# Fitting a helical minibinder to an M24 peptidase

The starting design is an 83-residue minibinder that rests three of its helices against the target, a peptidase M24 family protein from an Anaerolineae bacterium.

Target sequence, possibly one domain of the protein: MALLRMRKDAGELARMRRAVAVAEAALRAALSQLQAGMTEREVAGLLMVEILRAGGEGVPFQPIIVAGPNAASPHAVPSDRPIRPGETVVIDCGATVEGYASDITRTVAIGRLPEEMIQVYEVVREANAAGLARAGPGVAAQEVDRAARAVIEAGGYGAYFIHRTGHGLGLEGHEPPYIVEGNQEPLQAGMTFTVEPGIYLPGRGGVRIEDDVVVTSEGAESLTTFPRELTVL

Starting binder sequence: SAEKLKEELDNLSDSPENLESYFFVLHAFMNVMETSPEKVDKILKEVPFPEYKRELPKKTEKEQKEILKELKKKMKKIFKELQ

Here is the predicted structure of the unmutated complex.
């Protein structure tokens, strides 16, 4: 087990914060240019360019840009489908800086969303907040998953949240701890992981909101700071 | 494509670490087939991810494998019905 790699020291956290800053700057730049009619692949290409411009040394994974029906599949990759008004767009990206990875997802709206999708967005935002709030030293990793999942279940969308809440990151884009039911290992200060609940509605769309989190001596804090309120473009 | 998704399901091992992958394939298939919201809801009540996710870790390795084999069998039947 790579226990020493799970807990980051101050220098490692500084590198991760720089990787987050790069990803967030790129996300901000890409969103300023995003408009209906662009294809998912065009936006992914734009985002990759902006990551490099912001100082990224590489990416820990290929950016995910999926809109409307394609957002209903967590595995979907960017296609030649044009992004249309009335859709959610899930944008999932990260940067590598000095060997360390960041990982952020935001979901934005193109114009006016159907009322159900607005409700789904708010449920996911609350689930993301609940996961962060539950994290802390001594808390079993599965409790963070349970907290986020409980919000989605209370919202009536439990059957549509079909993955774990998160995973560790650092030198790898995916490493322990895994934020998943069954993982009873207690979280410890300095551990870093994602909190990324999502709701996926085949034929209708999807929403994911993801932050990189570090466990502190008293709780947890988000390394990612990009606004979580719904952005309408 | 529908055929690649069916192949992907066939290739998943009956291991609990693949539970999410089973459901990723199911969601993708329903999306590709443009399944109505009513039918999607009905299908997800027949194979409820939250119950599998909650119960699977409580089972022995042998029981987990059998549950996942049955889940795969149900999903293959669903795929045939949607085509």
């Amino acid at each position: 087990m790579a226990l020493l790699r799970m807990r980051k020291d101050a220098g490692e956290l500084a590198r991760m914060r720089r990787a987050v800053a790069v990803a967030e700057a790129a996300l901000r730049a890409a969103l300023s240019q995003l408009q209906a009619g662009m294809t998912e692949r065009e936006v992914a290409g734009l985002l990759m360019v902006e990551i490099l411009r912001a100082g990224g040394e590489g990416v820990p994974f290929q950016p995910i840009i999926v809109a409307g029906p394609n957002a209903a599949s967590p595995h979907a990759v960017p296609s030649d489908r044009p992004i249309r008004p009335g859709e959610t767009v899930v944008i999932d990206c990260g940067a590598t800086v000095e060997g360390y990875a960041s990982d952020i997802t935001r979901t934005v709206a193109i114009g006016r969303l159907p009322e159900e999708m607005i409700q789904v967005y708010e449920v996911v935002r609350e689930a993301n907040a609940a996961g962060l709030a539950r994290a802390g030293p001594g808390v079993a990793a599965q409790e963070v998953d349970r907290a986020a999942r409980a919000v989605i279940e209370a919202g009536g969308y439990g059957a549509y949240f079909i993955h774990r809440t998160g995973h560790g990151l650092g030198l790898e884009g995916h490493e322990p701890p895994y934020i998943v039911e069954g993982n009873q290992e207690p979280l410890q200060a300095g551990m870093t992981f994602t909190v990324e609940p999502g709701i996926y509605l085949p034929g209708r769309g999807g929403v994911r909101i993801e932050d990189d989190v570090v466990v502190t001596s008293e709780g947890a804090e988000s390394l990612t700071t990009f606004p979580r309120e719904l952005t309408v473009l | 494509s529908a055929e690649k998704l069916k192949e992907e399901l066939d290739n998943l091992s009956d291991s609990p670490e693949n539970l999410e992958s089973y459901f990723f394939v199911l969601h993708a298939f329903m999306n590709v087939m443009e399944t109505s919201p009513e039918k999607v809801d009905k299908i997800l009540k027949e194979v409820p991810f939250p119950e599998y996710k909650r119960e699977l870790p409580k089972k022995t390795e042998k029981e987990q494998k059998e549950i996942l084999k049955e889940l795969k069998k149900k999903m293959k039947k669903i795929f045939k019905e949607l085509q």

Binder helix 2 lays F23, F24 and H27 around the target's I162. Helix 3 covers target A159, Y160, P202 and R204, while helix 4 reaches from target F161 toward E153 and E181. Throughout, residues cited with numbers below 60 are the binder's, and the rest are the target's.

All structures and outcomes here are computer predictions, untested by experiment. Each variant adds one mutation to the working design, the best design so far, and is compared with it.

## Helices 2 and 3 around target Y160 and G203

Problem: How does the starting design respond to L44Y, in helix 3?

Solution: The variant ranks far lower. L44 sits against target A159 and Y160, whereas with tyrosine the binder cannot be placed reliably. There are no new contacts to interpret, but the larger ring may not fit the leucine's space.

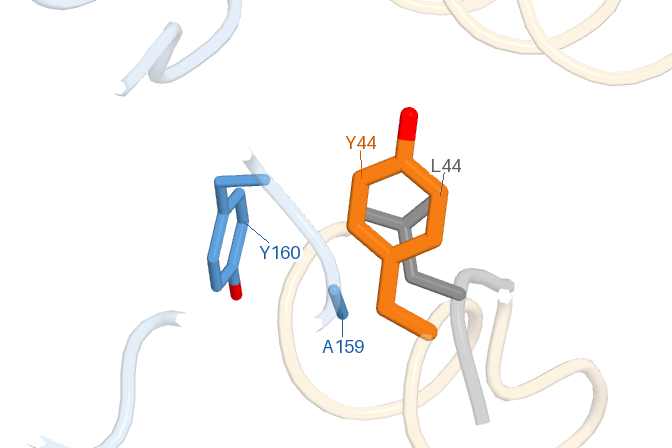
L44Y beside target A159 and Y160, with the old side chain in gray, the new one in orange and target residues in blue. The close-ups each come from a single predicted structure, whose polar contacts are dashed; the text follows the consensus of the predictions, so the two can differ.

Problem: What follows when N31D turns an amide in helix 2 into an acid?

Solution: The variant is predicted to bind more weakly. N31 hydrogen-bonds to the target backbone at P69 and G203, and aspartate keeps only the G203 bond. Its shape is similar, but its side chain cannot donate a hydrogen bond, which may explain the loss.

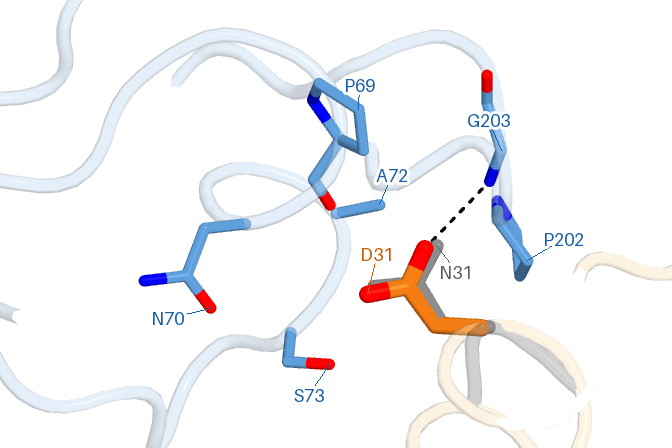
N31D with target P69, G203 and their neighbors.

Problem: D41E lengthens an acidic side chain in helix 3 by one carbon. Does it matter?

Solution: The ranking is about the same, and D41 stays. Aspartate makes a hydrogen bond to target Y160 and a salt bridge to R204, while glutamate only grazes Y160. Those polar links therefore seem to contribute little.

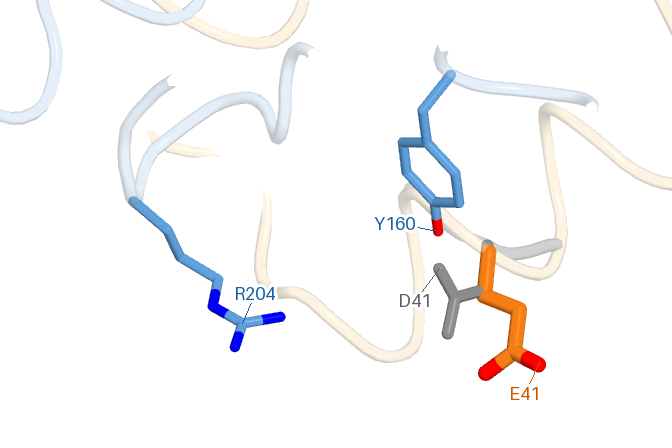
D41E next to target Y160 and R204.

Problem: How does L44F, a ring without tyrosine's hydroxyl, fare in helix 3?

Solution: It comes out far behind in the prediction. Phenylalanine still meets target A159 and Y160, but the binder's R54 loses its salt bridge to target E153. Since both aromatic replacements do badly, ring bulk is a likelier cause than the hydroxyl.

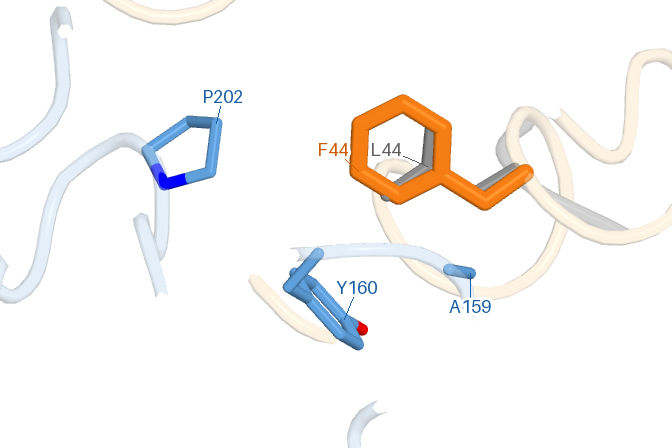
L44F with target A159, Y160 and P202.

## Helix 2 along target I162, R164 and P202

Problem: What does H27V, a small branched residue in place of a ring, do in helix 2?

Solution: It gives a much poorer predicted binder. H27 nestles among target Y160, I162, Y200 and P202, and the valine variant has no dependable binding position. Valine is probably too short to span this largely hydrophobic site.

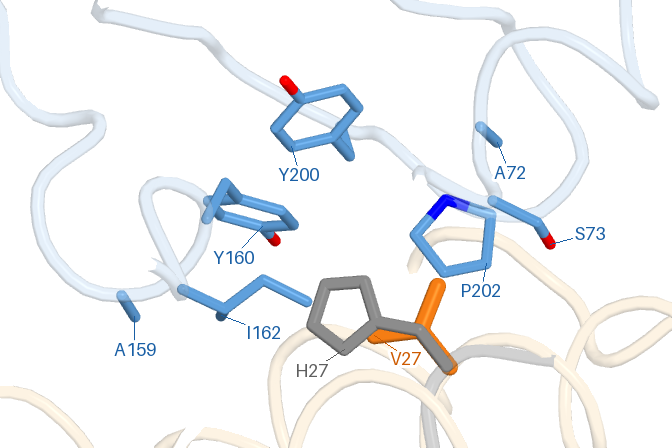
H27V laid onto the earlier design's pose, among target Y160, I162, Y200 and P202.

Problem: E20D shortens an acid in helix 2. Where does this variant rank?

Solution: It ranks lower. E20 lies along target H163 and R164 and hydrogen-bonds to the R164 backbone. Aspartate loses that bond and merely brushes I162, H163 and R164. The charge is unchanged, so reach appears to matter.

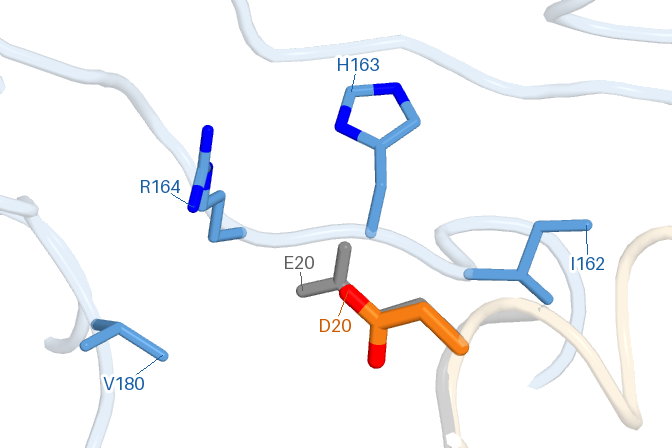
E20D near target I162, H163 and R164.

Problem: What if the same position becomes hydrophobic, through E20L?

Solution: Predicted binding is much weaker. No trustworthy arrangement of the complex emerges, and leucine's side chain cannot supply glutamate's bond to the target's R164 backbone. Together with E20D, this suggests a need for both length and a polar tip.

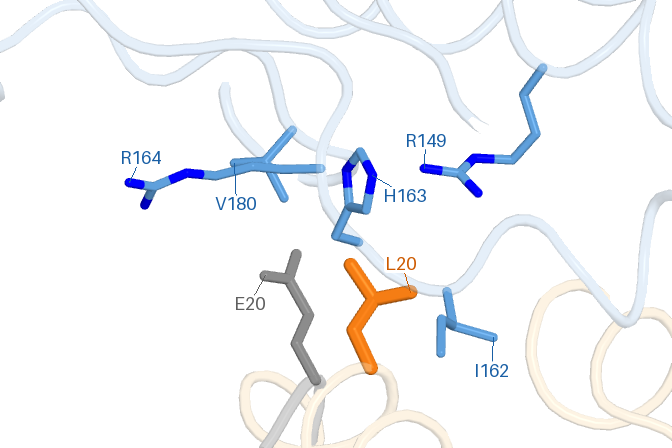
E20L with target H163, R164 and nearby residues.

Problem: M30K gives a flexible side chain in helix 2 a positive charge. What is the effect?

Solution: The variant falls far behind in the prediction. M30 rests on target P202, and with lysine the binder's placement becomes uncertain. A plausible cause is the cost of drawing a charge out of water against a nonpolar proline ring.

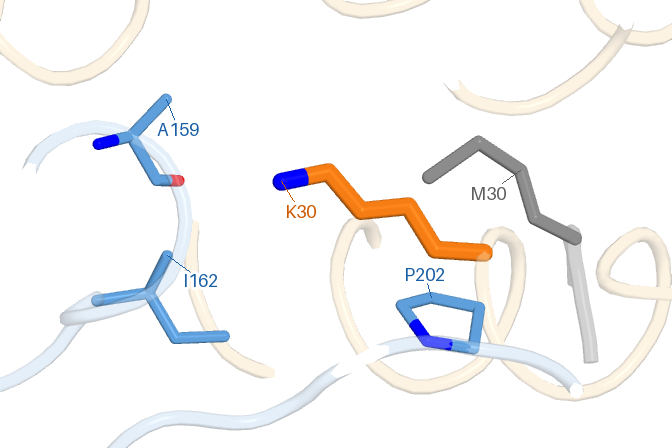
M30K laid onto the earlier design's pose, near target A159, I162 and P202.

Problem: How does H27F, one ring for another in helix 2, compare with the working design?

Solution: It comes out ahead in the prediction, and H27F is carried forward. Phenylalanine touches the same target residues as histidine: Y160, I162, Y200 and P202. Its larger, nonpolar ring probably suits them better. The gain comes even though binder E20 stops packing against target R164 and binder D41 loses its salt bridge to R204.

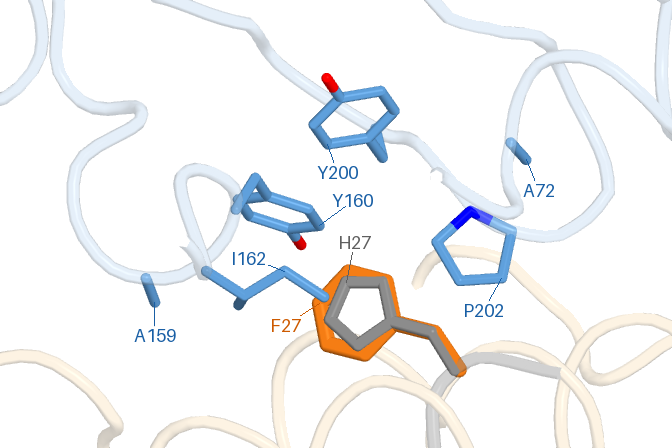
H27F among target Y160, I162, Y200 and P202.

## Helix 4 beside target G158 to I162

Problem: With F27 in place, what happens when F49G removes a side chain from helix 4?

Solution: The variant is a poorer predicted binder. F49 covers target F161 and I162, whereas glycine holds no lasting contact. Binder K53 also shifts from target E181 to the like-charged R149, while E20 regains its packing with R164. Lost hydrophobic contact is a likely cause, and glycine's flexibility may add to it.

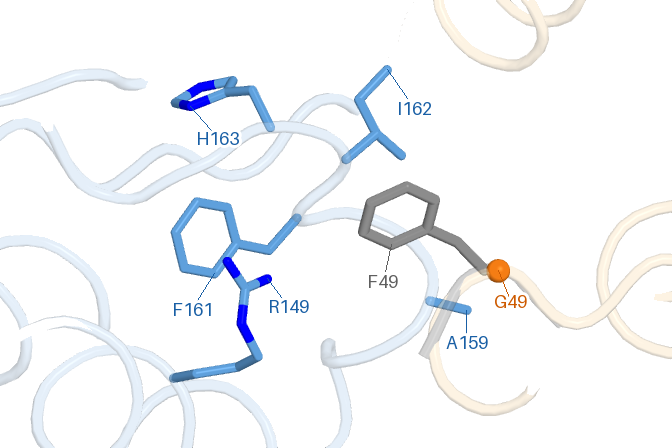
F49G with target R149, F161 and I162.

Problem: P50E replaces a proline in helix 4 with an acid. How does it do?

Solution: It is predicted to bind more weakly. P50 fits against target G158 and A159, but glutamate only skims these and E153. Binder E20 again recovers its packing with target R164. The compact proline seems to suit this stretch better than a long, charged chain.

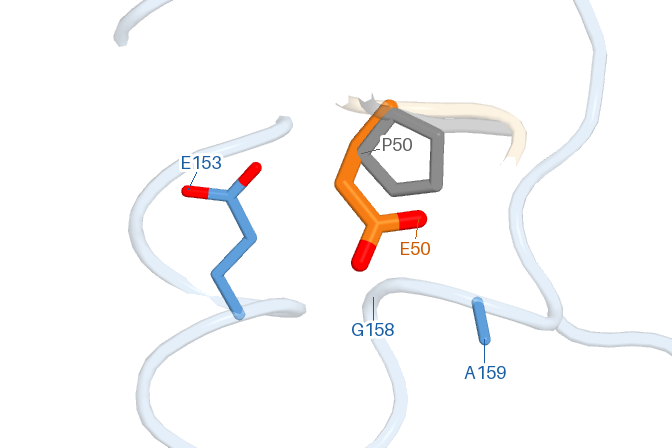
P50E beside target E153, G158 and A159.

## Helix 2 between target I162 and P69

Problem: What comes of F23I, an aromatic-to-aliphatic mutation in helix 2?

Solution: The variant ranks far lower. Isoleucine keeps the contact with target I162, but helix 4 suffers: F49 leaves target F161, R54 loses its bridge to E153, and K53 trades E181 for a place near the positive R149. The F23 ring may help set the binder's overall seating.

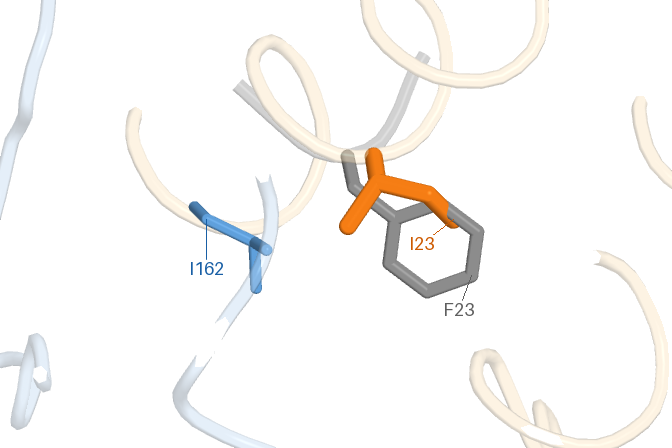
F23I against target I162.

Problem: N31Y puts a large ring in helix 2. Which way does the prediction go?

Solution: The variant comes out far behind. Tyrosine leans on target P69 but makes neither of asparagine's backbone hydrogen bonds, to P69 and G203. N31D loses one and N31Y both, which suggests that these bonds are what the position offers.

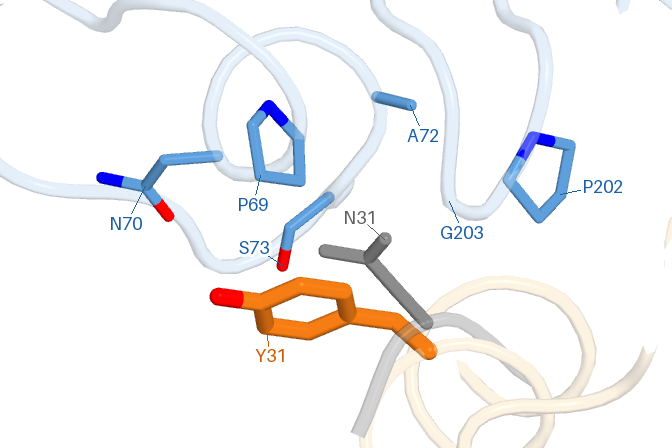
N31Y with target P69, G203 and surrounding residues.

Problem: How does M30L, a branched nonpolar replacement in helix 2, perform?

Solution: It is roughly level in the prediction, so M30 stays. Leucine rests on target P202 just as methionine does. Set beside M30K, this implies that nonpolar character counts for more here than exact shape.

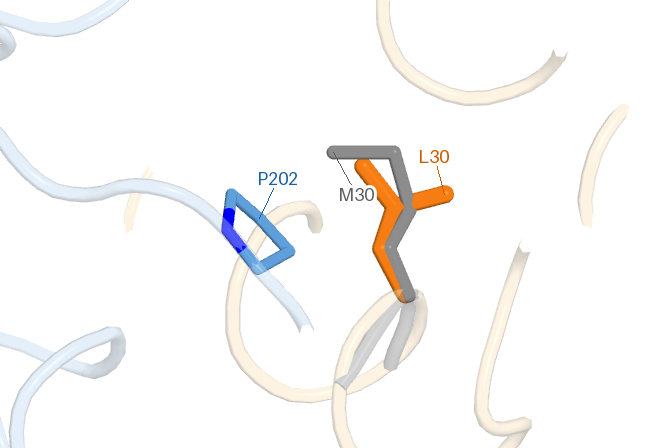
M30L beside target P202.

Problem: F27M exchanges a ring in helix 2 for a flexible hydrophobic chain. What results?

Solution: The variant is predicted to bind much more weakly. Methionine reaches the same target residues, Y160, I162, Y200 and P202, so the contacts do not explain the drop. Results with histidine, valine, phenylalanine and methionine together point to a preference for a flat ring.

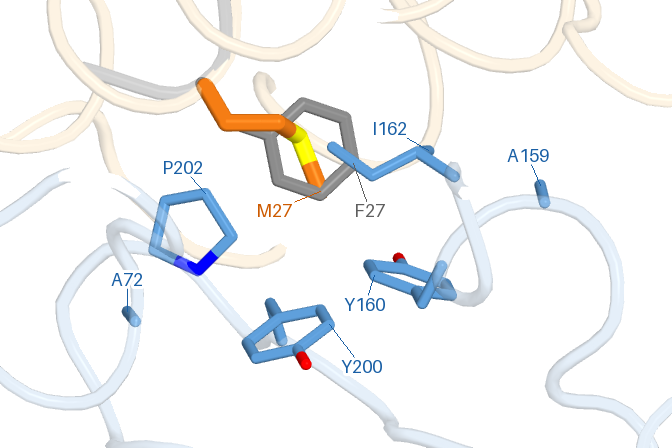
F27M among target Y160, I162, Y200 and P202.

## Helices 4 and 2 near target R149 and H163

Problem: K53Y replaces a positive charge in helix 4 with a polar aromatic ring. How does it fare?

Solution: It is predicted to bind more tightly, and K53Y joins H27F in the working design. Lysine touches only target E181. Tyrosine lies against D145, R149, R164, V180 and E181, and hydrogen-bonds to D145, R149 and the E181 backbone. Binder P57 now meets target E181 and G182, and E20 packs against R164 again. The benefit probably comes from pairing a broad ring with a hydroxyl that can both donate and accept hydrogen bonds.

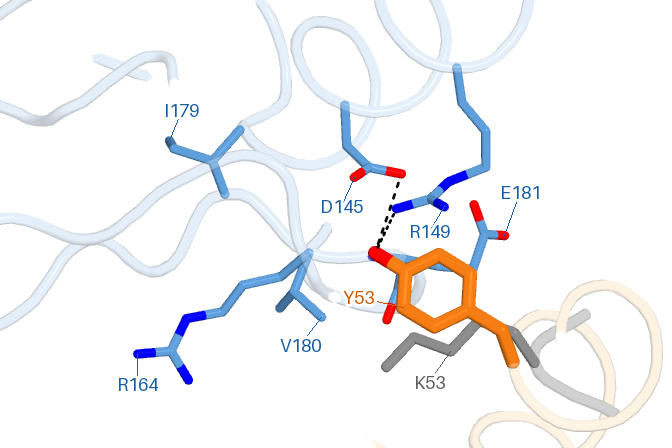
K53Y with target D145, R149, R164, V180 and E181.

Problem: With Y53 in place, what does F49K do in the same helix?

Solution: It makes a far poorer predicted binder. Lysine keeps phenylalanine's contact with target I162, loses F161 and brings its charge close to target R149. As with F49G, the ring is probably missed, and repulsion may deepen the loss.

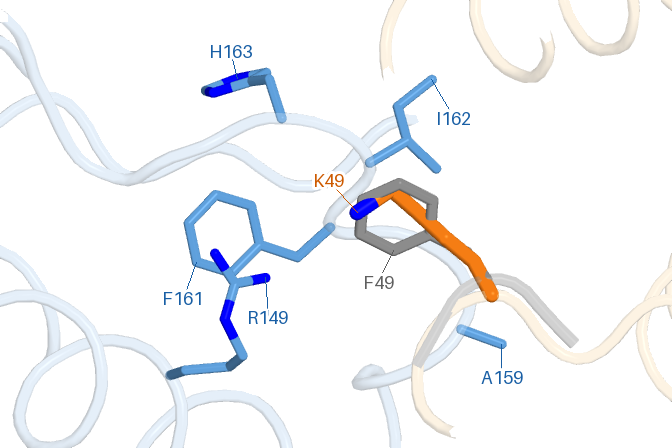
F49K near target R149, F161 and I162.

Problem: F24Y adds a hydroxyl to a ring in helix 2. What changes?

Solution: The variant ranks about the same, and F24 is kept. Either ring sits against target P74, H75, I162 and H163. The hydroxyl seems to be accommodated without finding a hydrogen-bond partner on the target.

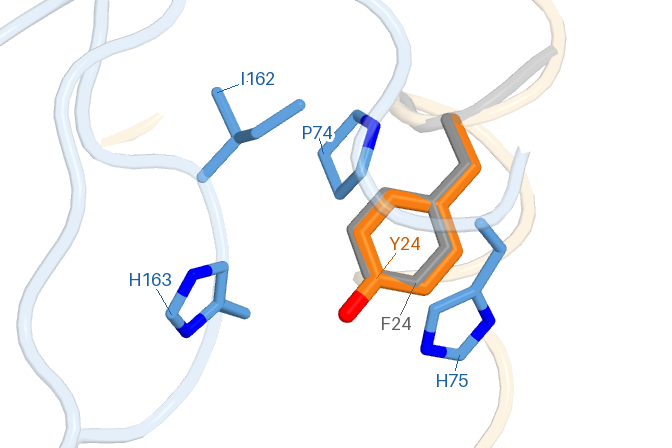
F24Y among target P74, H75, I162 and H163.

## The whole interface

The best design carries H27F and K53Y. It ranks far higher than the starting design, and its interface is predicted with confidence.

Final binder sequence: SAEKLKEELDNLSDSPENLESYFFVLFAFMNVMETSPEKVDKILKEVPFPEYYRELPKKTEKEQKEILKELKKKMKKIFKELQ

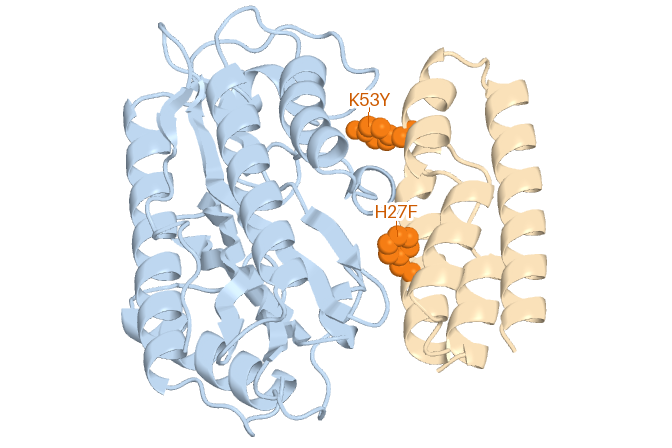
The final complex, with the target in pale blue, the binder in pale orange and the side chains changed by H27F and K53Y as orange spheres.

The predictions favor a cluster of binder aromatic rings around target I162. Phenylalanine does best of the residues tried at 23, 27 and 49, and either phenylalanine or tyrosine serves at 24. Around this cluster, they favor methionine or leucine at 30 against target P202, leucine at 44 against A159 and Y160, and proline at 50 against G158 and A159.

The favored polar residues are those that reach specific partners: glutamate at 20 for the target's R164 backbone, asparagine at 31 for the P69 and G203 backbone, and tyrosine at 53 for D145, R149 and E181. The salt bridge from binder position 41 appears dispensable.

The predictions argue against removing the rings at 23, 27 or 49, adding rings at 31 or 44, and placing lysine at 30 or 49 or glutamate at 50. They also disfavor a shorter or nonpolar side chain at 20. Hydrophobicity alone does not seem to satisfy the center of this site, where aliphatic side chains can touch the same target residues as a ring and still rank far lower.